# Design review: a minibinder for a betaproteobacterial copper-binding protein

The target is a copper-binding protein from Betaproteobacteria.

Target sequence: MNKLLSIFCLSALLTATSAIAHEQHGKAMHGGIVAEAGHAQFEIVGKDGALTVHVSNHGAPVATAGASGKLTVLSGAAKREIELKPAGNDLLQGQGTLAAGDKLLLNVVWPGQKPMTARAVVK

Starting binder sequence: SSEREALIRRLRRIRRILRAIIRTYERMIRRVERMPRSRGARRALRSLKSQKYDAMFELEDATTALGNAQ

Backbone model:
Amino acid sequence: MNKLLSIFCLSALLTATSAIAHEQHGKAMHGGIVAEAGHAQFEIVGKDGALTVHVSNHGAPVATAGASGKLTVLSGAAKREIELKPAGNDLLQGQGTLAAGDKLLLNVVWPGQKPMTARAVVK
Amino acid sequence: SSEREALIRRLRRIRRILRAIIRTYERMIRRVERMPRSRGARRALRSLKSQKYDAMFELEDATTALGNAQ
């Protein structure tokens, strides 16, 4: 194995980045995992094999009609991609389960708008 | 401010380094995938994928911080 790949000291380099990125974010309203992208908030709720994402901006619900989303779930060496589709009102919905420690990368886009990206860790 | 601009330059550099690391892991994964199946090869794949995914998560963290600084 290349010695350059054995040196994974990025955690120290990113500590300052993490401190800055750990801005205070909104509280869960539905018992889910909160991920933020700017003023937008995505609360991801898992129940009975379904994933529901509640979308808000500046604290107000945002209609999801026309949006599309993808939740990437990183679980150790495994990666799963879960498609999220509008489910009425401020909801996106997909199929899947989350486990404690999973790292989540969320991508949501409305037509004609830049994609929103957010991250969270399942507790 | 000049402090904010310095932070932005640092974050952009960090993101470039992380992308290079991710590409390196991808090359190594492809090499191991071409090897004959073995317990050692499977162990190496799990380790490389785990490290790649950790770097991907850190890249998104840096991306968020960059967006906040801009």
């Amino acid at each position: 194995m290349n010695k350059l790949l054995s040196i994974f000291c990025l955690s120290a380099l990113l500590t300052a980045t993490s401190a800055i990125a750990h801005e205070q974010h909104g509280k869960a309203m539905h018992g889910g995992i909160v991920a933020e992208a700017g003023h937008a908030q995505f609360e991801i709720v898992g129940k009975d094999g379904a994933l529901t994402v509640h979308v808000s901006n500046h604290g107000a619900p945002v209609a999801t009609a026309g949006a599309s989303g993808k939740l990437t779930v990183l679980s150790g060496a495994a990666k799963r991609e879960i498609e999220l589709k509008p489910a009425g009102n401020d909801l996106l919905q997909g199929q899947g389960t989350l486990a404690a420690g999973d790292k989540l990368l969320l991508n949501v886009v409305w037509p004609g708008q830049k994609p929103m990206t957010a991250r969270a860790v399942v507790k | 401010s000049s402090e904010r601009e310095a932070l932005i330059r640092r974050l952009r550099r960090i993101r470039r380094i992380l992308r290079a690391i991710i590409r390196t892991y991808e090359r190594m994964i492809r090499r191991v995938e071409r090897m004959p199946r073995s317990r050692g090869a499977r162990r190496a794949l799990r380790s490389l994928k785990s490290q790649k995914y950790d770097a991907m998560f850190e890249l998104e963290d840096a991306t968020t911080a960059l967006g906040n600084a801009q």

All structures and binding outcomes described here come from computational prediction, not from measurement.

## Round 1: Ser50

The first substitution is glutamine in place of Ser50, on the binder's second helix, where the serine grazes the target loop at Gly76 and Ala77. The variant ranks lower, so the starting design remains the baseline. No reliable pose emerges, possibly because a longer side chain has too little room beside the loop.

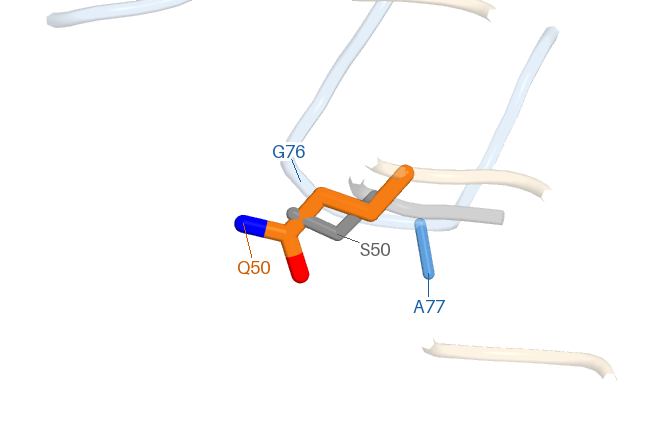
Glutamine (orange) in place of the binder's Ser50 (gray), with target Gly76 and Ala77 (blue). Here and below, any dashes link polar atoms that lie close in one sampled model; only those that persist from model to model count as bonds in the text.

## Round 2: Ala62

Threonine goes in place of Ala62, a second-helix residue in faint contact with target Thr17. The predicted effect is positive, and this variant becomes the baseline.

Thr62 has no stable partner on the target. Elsewhere, binder Phe57 gains a backbone hydrogen bond to target Arg119, and binder Glu58 forms a salt bridge with the same arginine. The benefit may therefore be indirect, through a small change in how the helix sits.

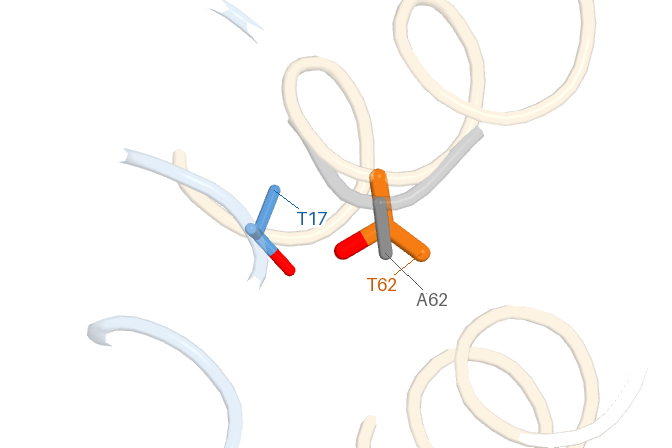
Threonine in place of the binder's Ala62, with target Thr17.

## Round 3: Leu48, Tyr53 and Phe57

The second helix takes phenylalanine in place of Leu48, isoleucine in place of Tyr53 and leucine in place of Phe57. Leu48 has no consistent target contact. Tyr53 lies against target Leu74, Ala77, Ala78 and Lys79, while Phe57 covers target Lys103, Leu105, Arg119, Ala120 and Val121.

The combination is a far poorer predicted binder and is dropped. It cannot be placed on the target with confidence. Losing two broad aromatic rings is a plausible cause, though this round cannot apportion the loss.

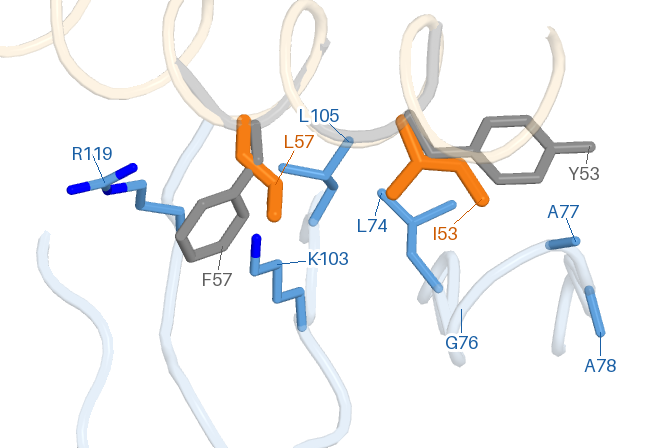
Leucine in place of binder Phe57 and isoleucine in place of Tyr53, overlaid on the earlier pose with target Leu74, Gly76, Ala77, Ala78, Lys103, Leu105 and Arg119.

## Round 4: Phe57

Tyrosine in place of Phe57 adds a hydroxyl to the binder ring that rests on the target strands around Leu105 and Arg119. It underperforms in silico, and the baseline stands. The binder adopts a different pose, in which Tyr57 has no lasting target contact. The likely difficulty is fitting an extra polar group into a site that suits a plain hydrocarbon ring.

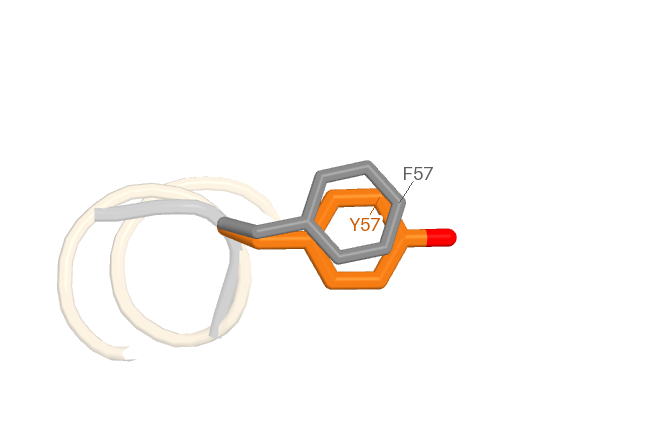
Tyrosine in place of the binder's Phe57, with the old binder overlaid on the new pose.

## Round 5: Ser50

This round puts methionine in place of binder Ser50, at the edge of target Gly76 and Ala77. The variant ranks far lower and is set aside. Its pose is uncertain. Since polar glutamine and nonpolar methionine both lose ground, size looks more important here than polarity.

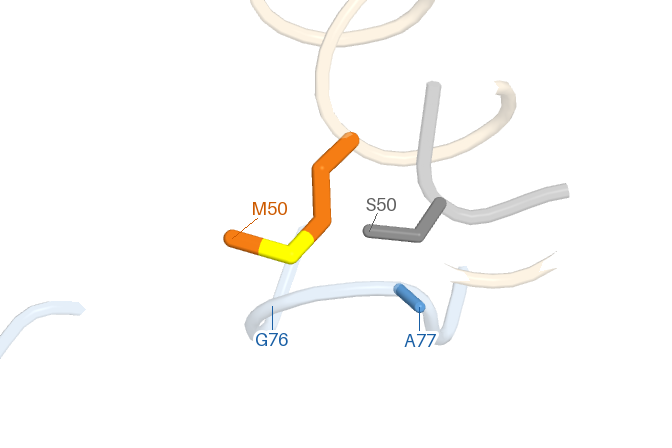
Methionine in place of the binder's Ser50, with target Gly76 and Ala77.

## Round 6: Tyr53

Leucine is tried in place of binder Tyr53, whose ring spans target Leu74, Ala77, Ala78 and Lys79. The predicted effect is strongly negative, so tyrosine stays. No dependable pose is found. Leucine is hydrophobic but probably lacks the reach and flat face to cover this patch, a reading that also fits the isoleucine in round 3.

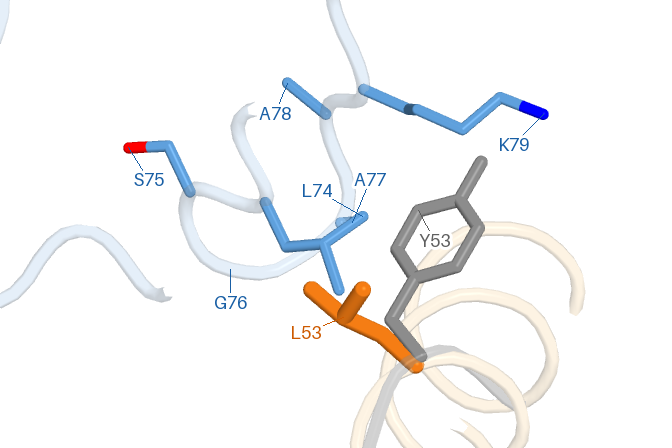
Leucine in place of binder Tyr53, overlaid on the earlier pose with target Leu74 through Lys79.

## Round 7: Lys49

Alanine in place of Lys49 shortens a second-helix side chain that leans on target Ala77. By the score, the variant is far inferior, and it is not kept. The prediction settles on no clear pose. Lysine's long hydrocarbon stem may help seat the helix against the target loop, although its charge could also matter.

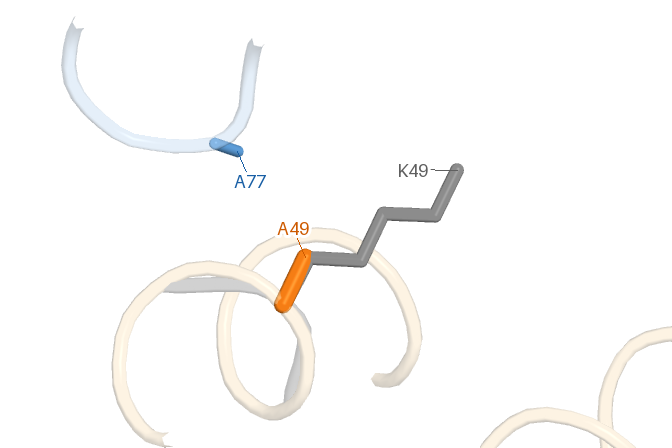
Alanine in place of binder Lys49, overlaid on the earlier pose with target Ala77.

## Round 8: Ile17

On the binder's first helix, alanine goes in place of Ile17, which makes no regular contact with the target. This is a much poorer predicted binder, leaving the baseline unchanged. Its placement is unreliable, and target contacts do not explain why. The isoleucine may support the binder's own fold.

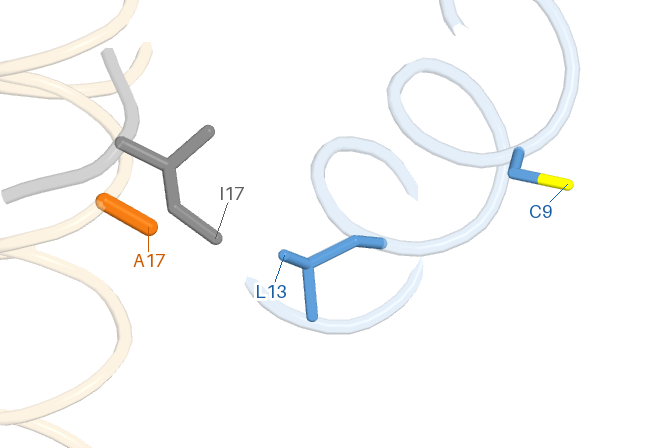
Alanine in place of the binder's Ile17, with target Cys9 and Leu13.

## Round 9: Ser50

Leucine in place of binder Ser50 brings a branched side chain to the spot where serine brushes target Gly76 and Ala77. It underperforms heavily in silico, and serine is retained. There is no trustworthy pose to inspect. All three replacements tried here are larger than serine, which suggests a tight gap between binder helix and target loop.

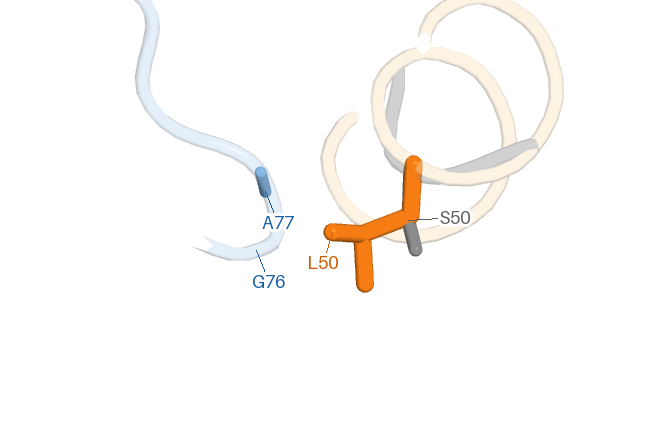
Leucine in place of binder Ser50, overlaid on the earlier pose with target Gly76 and Ala77.

## Round 10: Met56

The substitution is phenylalanine in place of Met56, a second-helix residue resting against target Leu105. It ranks far below the baseline and goes no further. The bound arrangement is left unresolved. A rigid ring may be unable to fit where flexible methionine can bend.

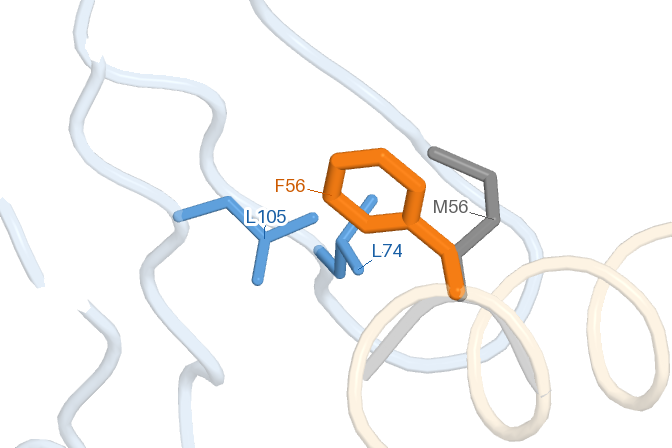
Phenylalanine in place of binder Met56, overlaid on the earlier pose with target Leu74 and Leu105.

## Round 11: Arg46, Glu60 and Thr62

The second helix receives histidine in place of Arg46, glycine in place of Glu60 and alanine in place of Thr62, the last reversing round 2. Arg46 sits against target Ala77, and Thr62 has no stable target partner. Glu60 lies along target Leu105, Thr117, Ala118 and Arg119, hydrogen bonding to Thr117 and the Ala118 backbone.

The variant is a far better predicted binder, and all three substitutions enter the baseline.

His46 keeps the contact with target Ala77, Gly60 only skims target Leu105 and Thr117, and Ala62 has no firm contact. Further along the binder, Thr63 now meets target Thr117, while Thr64 and Asn68 hydrogen bond to the backbones of target Thr117 and Gly38, respectively. Both bonds to target Arg119 gained in round 2 disappear, as does the contact of binder Phe57 with target Ala120. Removing the glutamate side chain may let the end of the helix settle closer, but no substitution can be credited alone.

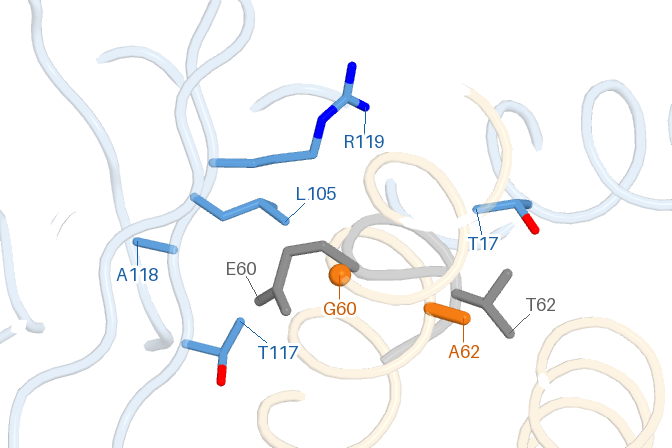
Glycine in place of binder Glu60 and alanine in place of Thr62, with target Thr17, Leu105, Thr117, Ala118 and Arg119.

## Round 12: Ala65

Lysine goes in place of Ala65, which lightly touches target Ala21 from late in the second helix. The variant outperforms the baseline in silico and replaces it. Lys65 makes no persistent target contact, so the contacts leave the gain unexplained. An exposed lysine may simply suit the helix surface.

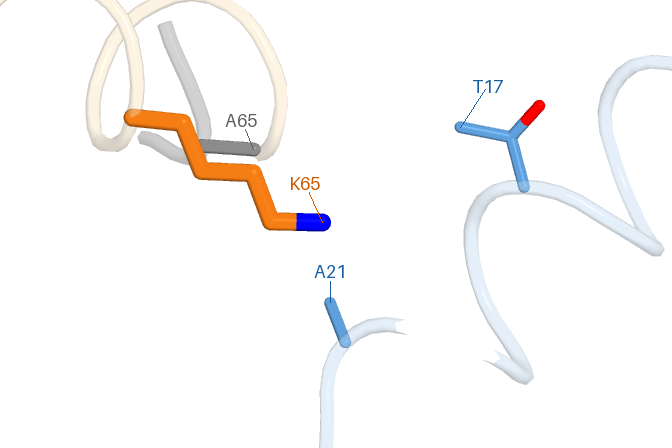
Lysine in place of the binder's Ala65, with target Thr17 and Ala21.

## Round 13: Phe57

Methionine is tested in place of binder Phe57, which now contacts target Lys103, Leu105, Arg119 and Val121. The predicted effect is large and negative, and phenylalanine stays. The pose changes, leaving Met57 without a consistent partner. Hydrophobicity alone appears insufficient, and the ring's shape and rigidity probably count too.

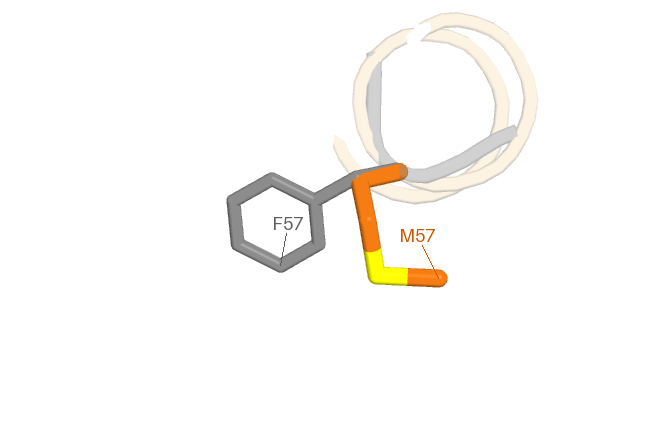
Methionine in place of the binder's Phe57, with the old binder overlaid on the new pose.

## Round 14: Phe57

Aspartate in place of binder Phe57 puts a negative charge where the ring meets target Lys103 and Arg119, along with Leu105 and Val121. The variant is far inferior by the score and is discarded. The binder sits differently, and Asp57 forms no stable target contact. Despite its basic residues, this site seems to favor nonpolar packing, presumably in part against their hydrocarbon stems.

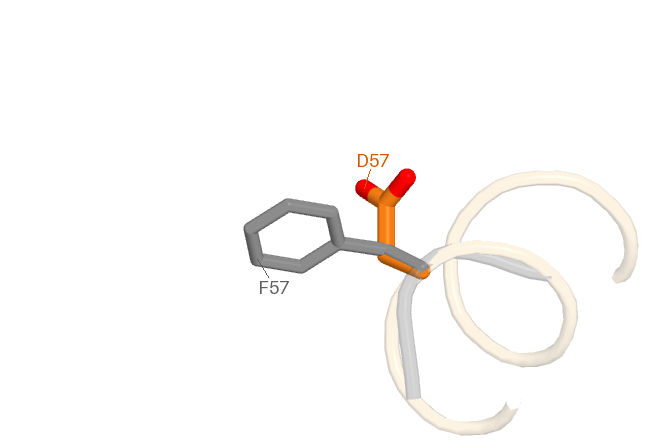
Aspartate in place of the binder's Phe57, with the old binder overlaid on the new pose.

## Round 15: Asp54

Glutamate in place of Asp54 lengthens the second-helix acid that forms a salt bridge with target Lys103. The two designs rank about level, so the baseline keeps aspartate. Glu54 preserves the bridge, although binder Ser50 loses its packing against target Ala77. The charge pair seems able to accommodate either length.

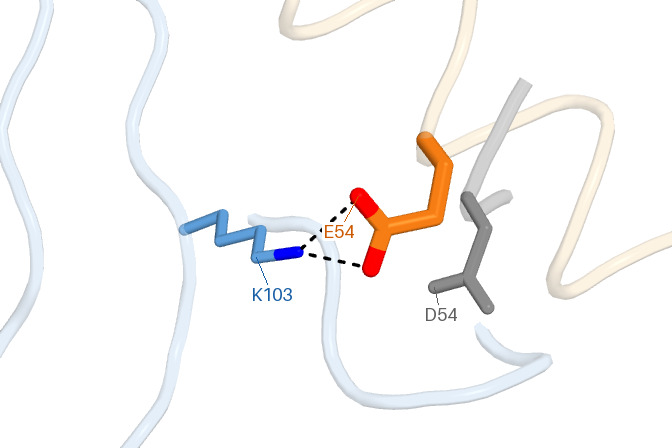
Glutamate in place of the binder's Asp54, with target Lys103.

## Round 16: Met56

Isoleucine goes in place of binder Met56, which in this baseline rests on target Leu74. The predicted effect is roughly neutral, and methionine is retained. Ile56 makes only glancing contact with target Leu74 and Leu105, and binder Lys65 comes near the similarly charged target Arg119. An aliphatic side chain appears easier to fit than the ring of round 10, though the baselines differ.

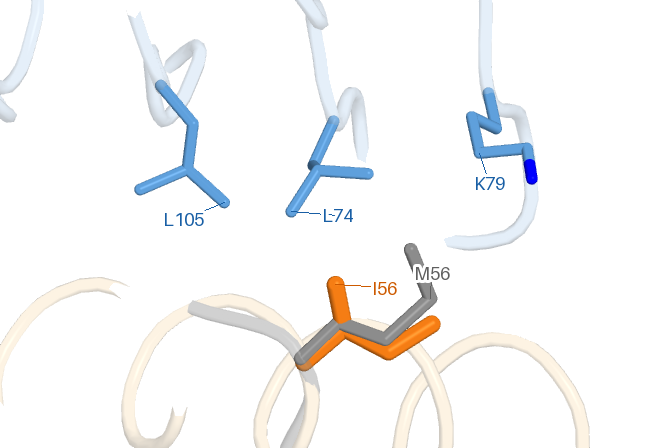
Isoleucine in place of the binder's Met56, with target Leu74, Lys79 and Leu105.

## Round 17: Arg10, Lys65 and Asn68

This round combines leucine in place of Arg10 on the first helix with arginine in place of Lys65 and phenylalanine in place of Asn68 on the second. Of the old residues, only Asn68 steadily engages the target, through a hydrogen bond to the Gly38 backbone.

The variant ranks lower and is not carried forward. Leu10 finds no target partner, Arg65 lies close to target Arg119, and Phe68 trades the hydrogen bond for packing against target Gln24 and Gly38. The lost bond or charge repulsion could contribute, though a similar charge approach carries no clear cost in round 16.

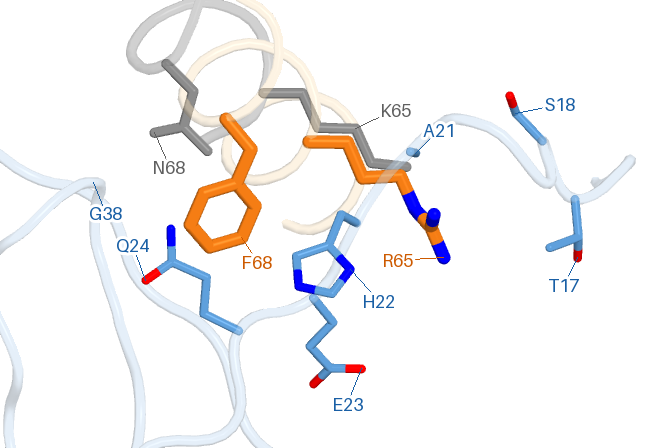
Arginine in place of binder Lys65 and phenylalanine in place of Asn68, with target Thr17, Ser18, Ala21, His22, Glu23, Gln24 and Gly38.

## Round 18: Lys49

Phenylalanine is tried in place of binder Lys49, which lies against target Ala77. The result is a much poorer predicted binder, so lysine stays. Phe49 still meets target Ala77, and the contacts do not account for the drop. Together with the alanine result, this suggests a role for lysine's charge or its long, flexible shape.

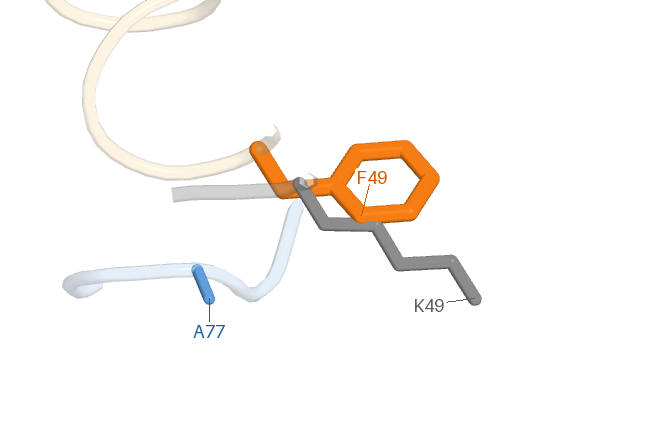
Phenylalanine in place of the binder's Lys49, with target Ala77.

## Round 19: Ile21, Met28 and Thr64

The binder takes methionine in place of Ile21, tryptophan in place of Met28 and histidine in place of Thr64. Ile21 and Met28, on the first helix, have no regular target contact. Thr64, on the second, hydrogen bonds to the backbone of target Thr117.

The combination underperforms by a wide margin in silico, and the baseline holds. Met21 grazes target Ile7, and Trp28 has no stable partner. His64 hydrogen bonds to target Arg119 and the backbones of target Glu36 and Thr117, and also lies against Thr117 and Arg119. Meanwhile, binder Asp61 loses its packing against that arginine and binder Lys65 approaches it. The histidine may disturb this region, or the first-helix substitutions may strain the fold; the round cannot separate these explanations.

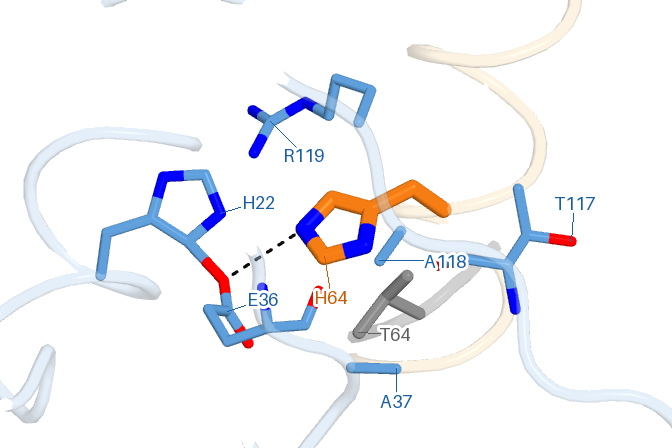
Histidine in place of the binder's Thr64, with target His22, Glu36, Ala37, Thr117, Ala118 and Arg119.

## The top-ranked design

The round 12 variant is the best of the series and a far better predicted binder than the start, with a confidently modelled interface. It carries histidine in place of Arg46, glycine in place of Glu60 and lysine in place of Ala65.

Final binder sequence: SSEREALIRRLRRIRRILRAIIRTYERMIRRVERMPRSRGARRALHSLKSQKYDAMFELGDATTKLGNAQ

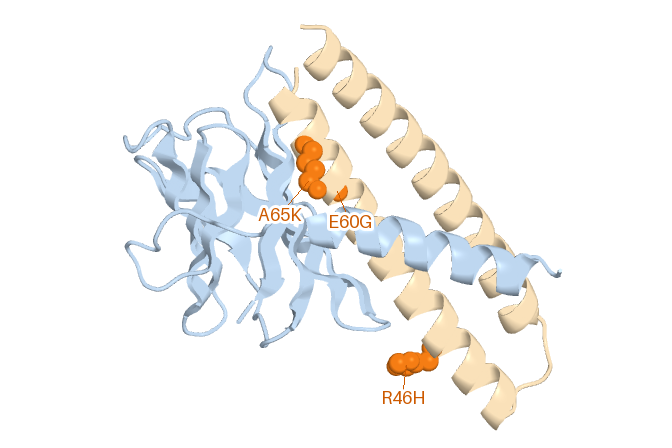
The final complex, with the target in pale blue, the binder in pale orange and side chains that differ from the start as orange spheres.

## What this target wants from a binder

The predictions favor one binder helix laid across the target's strands and the Ala77 loop, anchored by two aromatic residues. Binder Tyr53 covers target Leu74 and Ala77 through Lys79, and binder Phe57 sits among target Lys103, Leu105, Arg119 and Val121. Beside the loop, the favored binder residues are lysine at 49 and a small serine at 50, with His46 also in contact. Binder position 56 accepts methionine or isoleucine.

Acids flank the central ring: aspartate or glutamate at binder position 54 pairs with target Lys103, and binder Asp61 with target Arg119. Toward the binder's C-terminus, Thr63 and Thr64 engage target Thr117, Asn68 bonds to the backbone of target Gly38, and Gln70 bonds to target Lys114. Lysine is favored over alanine at binder position 65, while Gly60 and His46 are supported only as part of a combination.

On the binder, the predictions argue against the tested replacements for either aromatic anchor, even tyrosine at 57. They also disfavor larger side chains at 50, phenylalanine at 49 or 56, and alanine at 49 or 17, although Ile17 has no steady part in the interface.